Designing a small binder against a DUF6795 domain protein from Marinomonas

The target is a DUF6795 domain-containing protein from the marine bacterium Marinomonas, and the sequence used here may be only one domain of it. The binder is a 77-residue minibinder made of helices. Every verdict on binding below rests on a computed interface prediction, and the structures are modelled too; nothing has been measured.

Target sequence: MSSFVNSTIQAMRDHPKLFLLVLWLSSTVYGDDGMGIFKKKETGCVFSGFDGQLLYEGEPAADAVLIRKYELFGRKGEDKATTDSNGHFQFDSVFWEFTEPYLTPTGFLVHQQIFVQYQNAETQIWGGAKVEPTELYEFNNQRPNNLVCEITAGAKRVNTGKRGFIGTNCHWN

Starting binder sequence: MTIEELLMELVRAAADDPKALREIKKIIREYENGKSPSAIMEALKELLSELFADKDEGDPEVIQVARELLEMLIESQ

This is the structural model for those sequences.
């Protein structure tokens, strides 16, 4: 345990260019927080809602449990959905309140995951980052149509917006 | 911890993940070349997005260190 700390400190002494950059990045802390107690809180979407159908080897996966998780800098949330006899499920959009820096594209980074529990196994069907607080940003600002997730499929990289992507077993129109 | 200490810890944590280590080396090179804090923040978000999108996800320690570094930079704005 202590050897990691000692190695880190020693490496810093051996790399003087890193020391100079510390002076640059953290040389002065300027905060204009004088009126911070009146900061306005606004809402952002941490996980957009959608309806979908869950399949297992091409057939509806009935009575499956979907566990949706979302985290922004240590703030965690979770909810669940179950599939009906035709494999259908639904999630609502999740909105949180934030102060301004975390609603900007630079400060907004939500880790999104969805796990499916079916037939005594758990499979991740959604993993990625939501990088903007706009509802439906994951779906290029359009409500998804005919969303289908196949538990046995391999995940594919799906582009979201200008700079985002997710890994998912789901497809939609 | 300092930005340099977190960057070094990020390299150590990713030693067994060549894909993550490649992205971390890009971040360190930008840092050494004097790129703006916002450029370093965007590179960290790209690293985290790659780690989040992989079914076999990056090491939780790599993710934690990258988040700490990103949050430190956000709060310093």
């Amino acid at each position: 345990m202590s050897s990691f700390v000692n190695s880190t400190i020693q490496a810093m002494r051996d790399h003087p260019k890193l020391f100079l950059l510390v002076l640059w990045l953290s040389s002065t802390v300027y905060g204009d927080d004088g009126m911070g107690i009146f900061k306005k809180k606004e809402t952002g979407c941490v996980f957009s809602g959608f309806d979908g159908q869950l399949l297992y080897e091409g057939e509806p996966a009935a009575d499956a449990v979907l566990i949706r998780k979302y985290e922004l800098f240590g703030r965690k949330g979770e909810d669940k959905a179950t599939t009906d006899s035709n494999g259908h499920f639904q999630f609502d959009s999740v909105f949180w309140e934030f102060t301004e820096p975390y609603l900007t594209p630079t400060g907004f980074l939500v880790h999104q995951q969805i796990f499916v529990q079916y037939q005594n196994a758990e499979t991740q069907i959604w993993g990625g980052a939501k990088v903007e607080p706009t509802e439906l940003y994951e779906f290029n600002n359009q409500r998804p149509n005919n969303l289908v997730c196949e538990i046995t499929a391999g995940a594919k990289r799906v582009n979201t917006g200008k700079r985002g992507f997710i890994g998912t077993n789901c497809h939609w129109n | 911890m300092t930005i340099e200490e977190l960057l070094m810890e990020l390299v150590r944590a990713a030693a067994d993940d060549p894909k993550a280590l490649r992205e971390i080396k890009k971040i360190i090179r930008e840092y050494e070349n004097g790129k703006s804090p916002s450029a370093i923040m965007e590179a960290l978000k790209e690293l985290l997005s790659e780690l989040f999108a992989d079914k076999d996800e990056g090491d939780p320690e790599v993710i934690q260190v990258a988040r700490e570094l990103l949050e430190m930079l956000i709060e310093s704005q």

The site on the target is mostly strands and the loops beside them. It offers greasy and aromatic surface (Phe73, Tyr102, Leu109, Phe165), a glycine-rich stretch around Gly127 and Gly128, and charged residues of both signs: Glu71, Arg157 and Arg163. In the starting model, the binder covers it with its third and fourth helices and the loop between them. Each mutant below is built on the running best, which at first is the starting design.

1. The first mutant puts isoleucine in place of Tyr31 and threonine in place of Phe52. When this pair is introduced into the running best, predicted binding to the target is greatly weakened, so the running best stands. Binder Tyr31, in helix 2, has no steady contact with the target. Binder Phe52, in helix 3, rests against target Leu109, His111, Gly128 and Ala129, and its backbone hydrogen-bonds with that of Gly128. Losing the large aromatic side chain may matter, but the two replacements are not separated, and the mutant's model is too uncertain to read new contacts from.

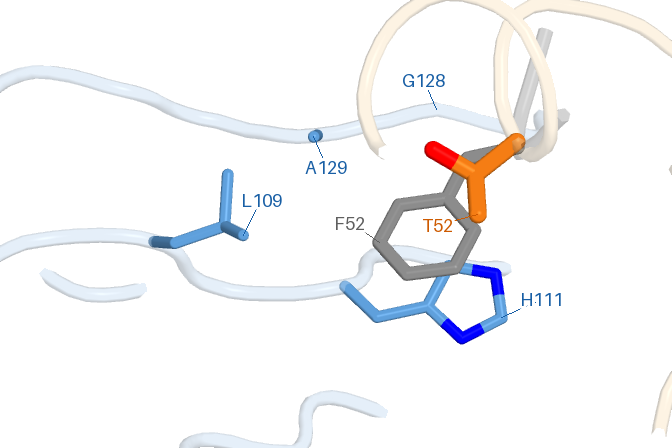
Close-up of threonine in place of binder Phe52, with the old side chain gray, the new one orange and target residues Leu109, His111, Gly128 and Ala129 blue. Only one of the repeated predictions is pictured each time, with dashes for its possible hydrogen bonds; a bond that most other predictions lack is treated as absent in the text.

2. The next mutant has isoleucine in place of Glu57 and lysine in place of Gln64. Note: this pair is expected to leave the complex with the target essentially unchanged, and it is not carried forward. Binder Glu57, in the loop before helix 4, hydrogen-bonds to target Gln113, and isoleucine gives that up. Position 64, in helix 4, has no steady contact either way. The lost hydrogen bond probably contributes little in this setting.

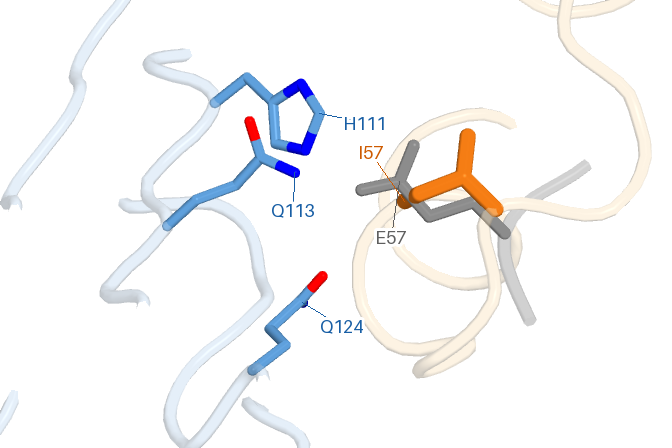
Close-up of isoleucine in place of binder Glu57, with target His111, Gln113 and Gln124.

3. Here arginine stands in place of Leu48. With this replacement, the binder may well bind the target far less avidly, by prediction, and the running best is kept. Binder Leu48 sits in helix 3 and packs against target Leu109. Arginine is long and charged, so it is probably a poor substitute beside a greasy leucine, though the mutant has no dependable model to confirm it.

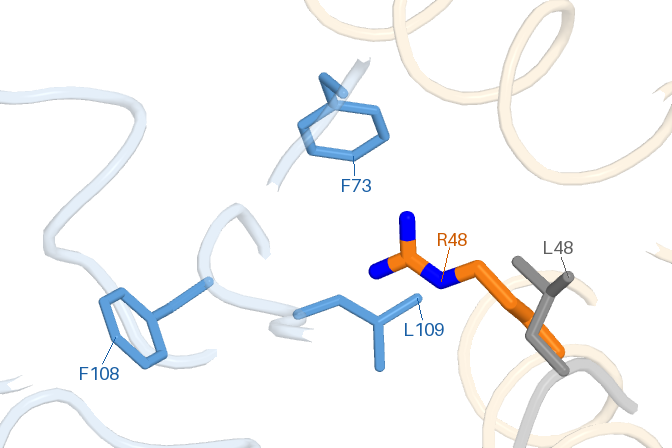
Close-up of arginine in place of binder Leu48, laid onto the earlier design's pose, with target Phe73, Phe108 and Leu109.

4. This mutant has proline in place of Ile40, in helix 3. I'd call it a clear loser for binding the target, as predicted, and it is set aside. Binder Ile40 makes no steady contact with the target, so a lost contact does not explain the result. Proline commonly disrupts helices, and the likelier cause is damage to the helix that carries much of the interface.

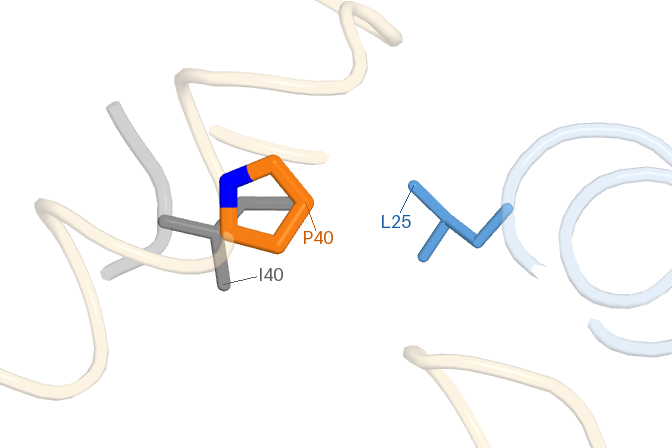
Close-up of proline in place of binder Ile40, laid onto the earlier design's pose, with target Leu25.

5. Serine now takes the place of Thr2, near the start of the chain. The predicted grip of this variant on the target neither tightens nor loosens noticeably, and the running best stays. Neither side chain has a steady contact with the target, and both are small and polar, so a neutral result is unsurprising.

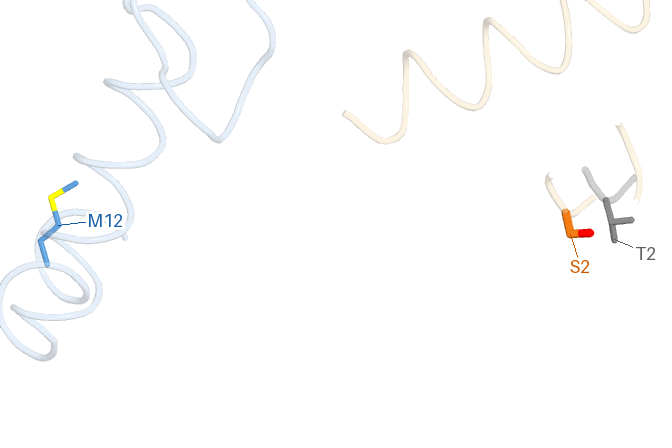
Close-up of serine in place of binder Thr2, with target Met12.

6. This mutant combines arginine in place of Glu4 with threonine in place of Glu75. When both are introduced into the running best, predicted binding to the target is left essentially unchanged, and neither is kept. Position 4, in helix 1, has no steady contact before or after. Binder Glu75, in helix 4, hydrogen-bonds to target Tyr102, while threonine only grazes it. A few contacts to Thr106 and Tyr102 made by other binder residues also disappear, apparently at little cost.

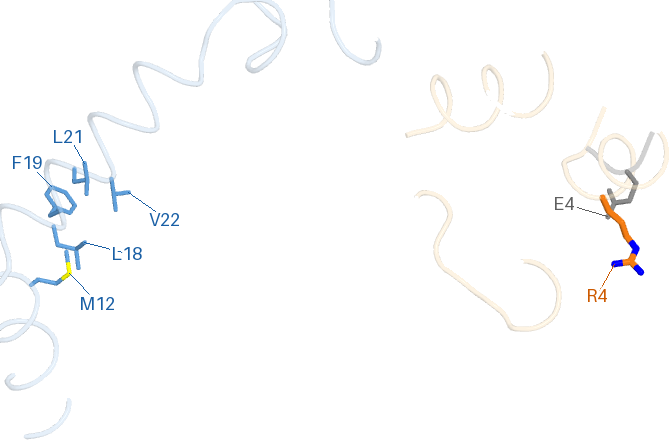
Close-up of arginine in place of binder Glu4, with target Met12, Leu18, Phe19, Leu21 and Val22.

7. Valine replaces Gly34 and lysine replaces Phe52. Note: this pair is expected to weaken the complex with the target severely, and the running best remains. Binder Gly34, in a loop, has no steady contact with the target. Phe52 makes the contacts described for the first mutant. A charged lysine may fit poorly against Leu109 and Ala129, but a stiffer residue at the glycine could also be to blame, and the model gives no reliable new contacts to decide between them.

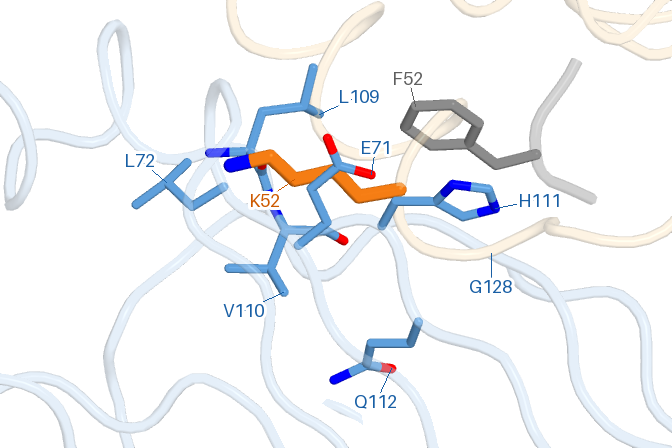
Close-up of lysine in place of binder Phe52, laid onto the earlier design's pose, with target Glu71, Leu72, Leu109, Val110, His111, Gln112 and Gly128.

8. Isoleucine goes in place of Lys55, in the loop after helix 3. With this replacement, the binder may well bind the target more avidly, by prediction, and it becomes the running best. Binder Lys55 packs against target Ala155 and hydrogen-bonds to Asn169. Isoleucine gives up that bond and packs on Gln124, Gly127 and Ala155 instead. The pose shifts, and Glu57 loses its bond to Gln113. The likely gain is a greasy side chain in broader contact with the target.

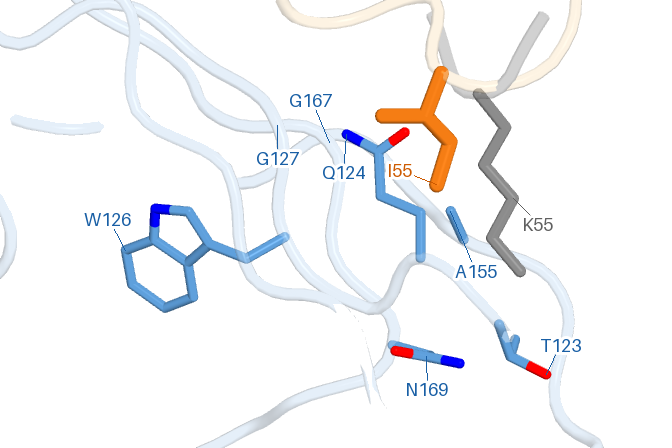
Close-up of isoleucine in place of binder Lys55, with target Thr123, Gln124, Trp126, Gly127, Ala155, Gly167 and Asn169.

9. Glycine takes the place of Glu75 in helix 4. I'd call this replacement neutral for binding the target, as predicted, and it is not adopted. In the current model, binder Glu75 only grazes target Tyr102, and glycine has no steady contact at all. With so little contact to lose, little change is reasonable.

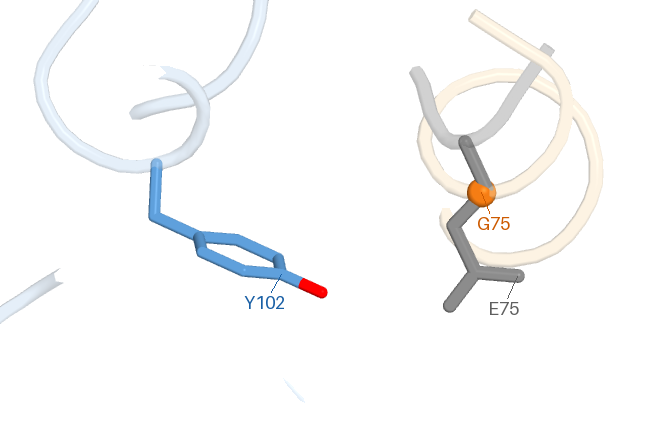
Close-up of glycine in place of binder Glu75, with target Tyr102.

10. Three replacements arrive together: glycine for Ala53, valine for Ile55 and arginine for Leu70. The predicted grip of this variant on the target loosens greatly, and none is kept. Binder Ala53 packs on target Phe165 and Ile166, Ile55 on Gln124, Gly127 and Ala155, and Leu70 on Phe73. Each replacement either trims a greasy side chain or brings in charge, which may cost packing, but the trio cannot be untangled.

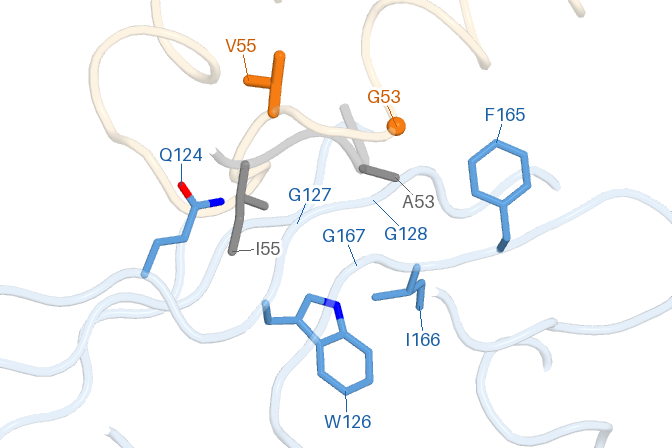
Close-up of valine in place of binder Ile55 and glycine in place of Ala53, laid onto the earlier design's pose, with target Gln124, Trp126, Gly127, Gly128, Phe165, Ile166 and Gly167.

11. Aspartate replaces Glu42 in helix 3. When it is introduced into the running best, predicted binding to the target is left essentially unchanged, and Glu42 stays. Here the glutamate only lightly touches target Pro105, Thr106 and Arg163. Aspartate keeps the negative charge but is shorter, and it makes no steady contact. Those light touches probably carry little weight.

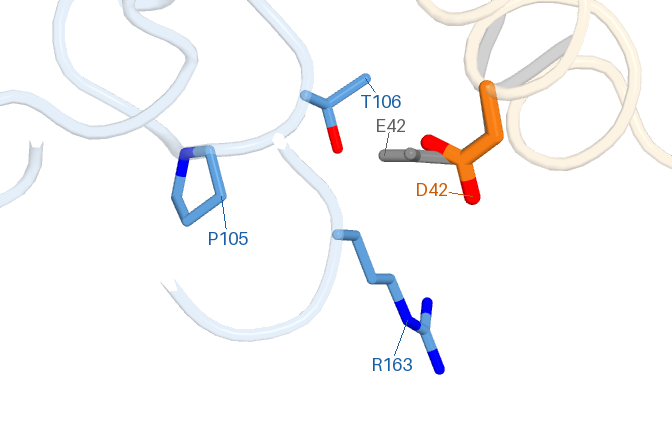
Close-up of aspartate in place of binder Glu42, with target Pro105, Thr106 and Arg163.

12. This mutant has lysine in place of Val11, isoleucine in place of Ser49 and leucine in place of Ile55. Note: the trio is expected to weaken the complex with the target severely, and it is dropped. Binder Val11, in helix 1, has no steady target contact, Ser49 packs on Phe165, and Ile55 packs on Gln124, Gly127 and Ala155. The contacts do not show which replacement does the harm.

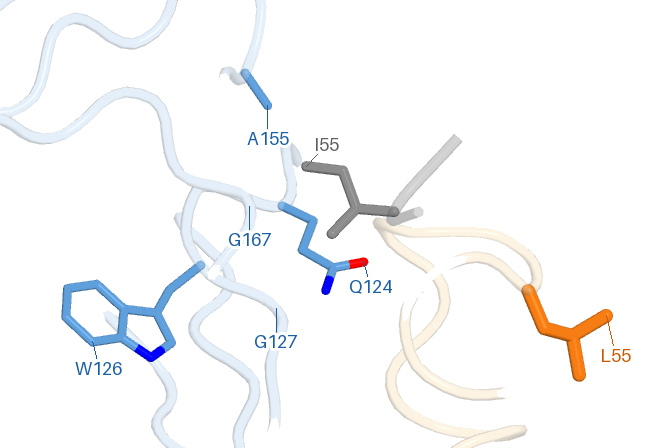
Close-up of leucine in place of binder Ile55, laid onto the earlier design's pose, with target Gln124, Trp126, Gly127, Ala155 and Gly167.

13. Isoleucine in place of Ser49 is now tried alone. With it, the binder may well bind the target more avidly, by prediction, and it joins the running best. Binder Ser49, in helix 3, touches only target Phe165, whereas isoleucine packs on Ala129, Val131 and Phe165. Ile74 loses contacts with Tyr102 and Gly107. The larger greasy side chain probably suits this largely nonpolar patch.

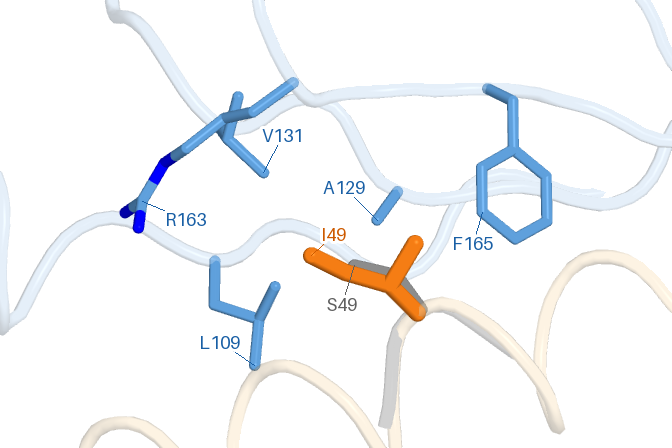
Close-up of isoleucine in place of binder Ser49, with target Leu109, Ala129, Val131, Arg163 and Phe165.

14. Glutamate replaces Pro60 and lysine replaces Glu71, both in helix 4. I'd call this pair a winner for binding the target, as predicted, and both are carried forward. Position 60 has no steady target contact before or after. Binder Glu71 packs on target Phe73 and hydrogen-bonds to Tyr102; lysine keeps only the packing. The contacts do not explain the gain, and the pair is not separated.

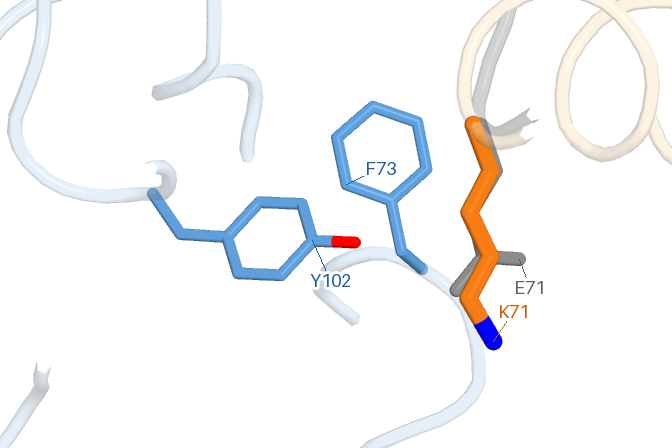
Close-up of lysine in place of binder Glu71, with target Phe73 and Tyr102.

15. This mutant has glutamate in place of Ile49, asparagine in place of Arg67 and phenylalanine in place of Glu75. The predicted grip of this variant on the target loosens greatly, and the running best stands. Binder Ile49 packs on target Ala129, Val131 and Phe165, Arg67 pairs with Glu71 and hydrogen-bonds to His111, and Glu75 hydrogen-bonds to Tyr102. Putting charge into the greasy patch and removing it opposite Glu71 are both plausible causes, but neither is isolated.

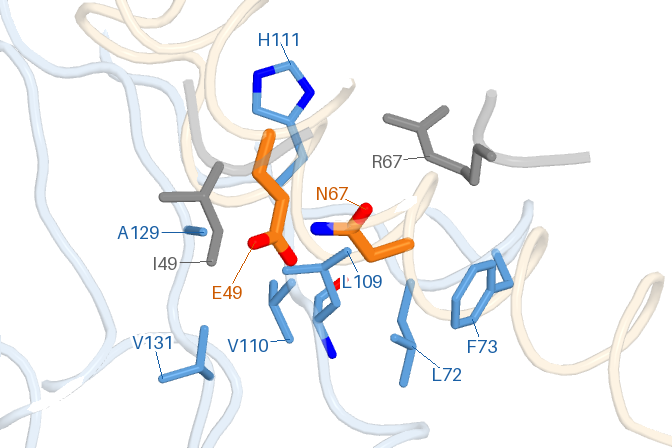
Close-up of glutamate in place of binder Ile49 and asparagine in place of Arg67, laid onto the earlier design's pose, with target Leu72, Phe73, Leu109, Val110, His111, Ala129 and Val131.

16. Serine replaces Phe52, and methionine replaces both Arg67 and Leu70. When the three are introduced into the running best, predicted binding to the target is improved, and all are carried forward. Ser52 gives up Leu109 but keeps the backbone bond to Gly128 and gains a hydrogen bond to target His111. Met67 loses the salt bridge to Glu71 yet packs on Glu71, Leu72, Phe73 and His111, and Met70 still packs on Phe73. Added packing by methionine may help, but the credit cannot be divided.

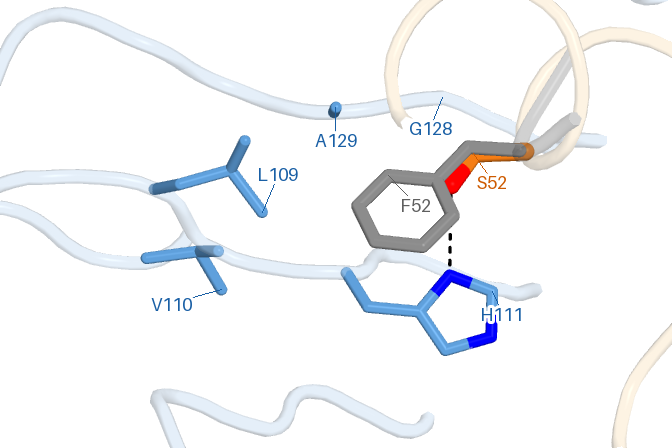
Close-up of serine in place of binder Phe52, with target Leu109, Val110, His111, Gly128 and Ala129.

17. Aspartate replaces Lys45, arginine replaces Ile49 and glutamine replaces Glu50, all in helix 3. Note: this trio is expected to weaken the complex with the target severely, and the running best is kept. Binder Lys45 hydrogen-bonds to the backbone of target Pro105 and Phe108, Ile49 packs on Val131, Arg163, Gly164 and Phe165, and Glu50 forms a salt bridge with Arg157. Arginine near Arg163, and a neutral side chain opposite Arg157, both look unfavorable, though their shares are unknown.

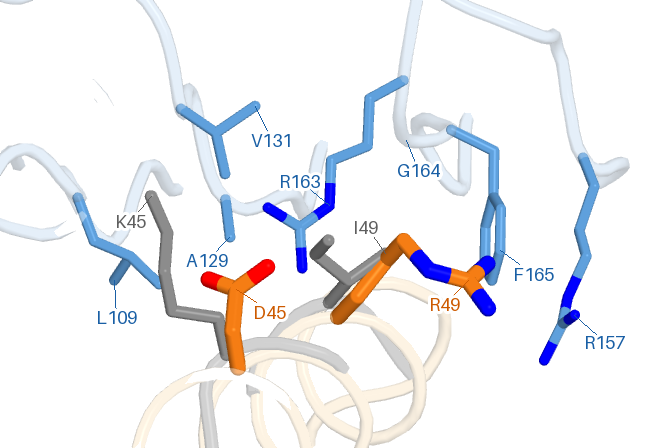
Close-up of aspartate in place of binder Lys45 and arginine in place of Ile49, laid onto the earlier design's pose, with target Leu109, Ala129, Val131, Arg157, Arg163, Gly164 and Phe165.

The overall best is therefore the design from mutant 16. It is predicted to bind far better than the start, with a confidently modelled interface, and it carries isoleucine at 49 and 55, serine at 52, glutamate at 60, methionine at 67 and 70, and lysine at 71.

Final binder sequence: MTIEELLMELVRAAADDPKALREIKKIIREYENGKSPSAIMEALKELLIELSADIDEGDEEVIQVAMELMKMLIESQ

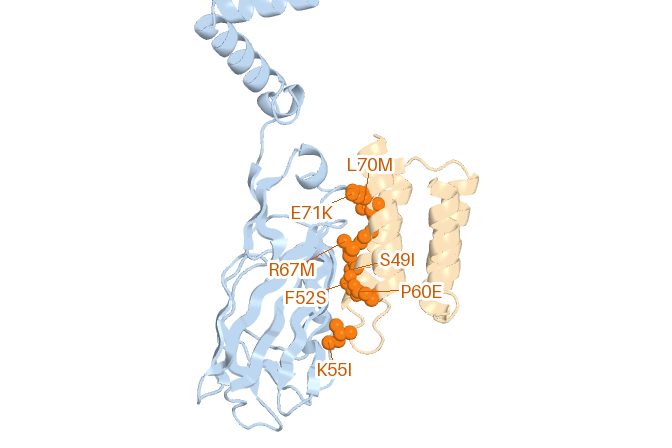
The whole final complex, with the target pale blue, the binder pale orange and the side chains that differ from the start shown as orange spheres.

What does this target want from a binder? The predictions favor a third helix with greasy side chains at 48 and 49, facing target Leu109 and the patch around Val131 and Phe165, followed by isoleucine at 55 against Gln124, Gly127 and Ala155. The gains at 49 and 55 are each seen alone, as is the harm from arginine at 48. In helix 4, methionine at 67 and 70 suits the surface around Phe73, though only as part of a group. Position 52 is subtler: serine appears in a winning trio, while threonine and lysine appear in losing pairs, so no simple rule about size or polarity holds there.

Around the greasy center, the final model pairs acids at 42, 46 and 50 with target Arg163 and Arg157, and Lys45 with backbone in the target's loop. Keeping these charges is sensible but not proven essential, since shortening Glu42 changes little. Positions 2 and 75 tolerate the small replacements tried alone. The clearest things to avoid are arginine at 48 and proline at 40; charge at 49 is also suspect, though it is seen only in combinations.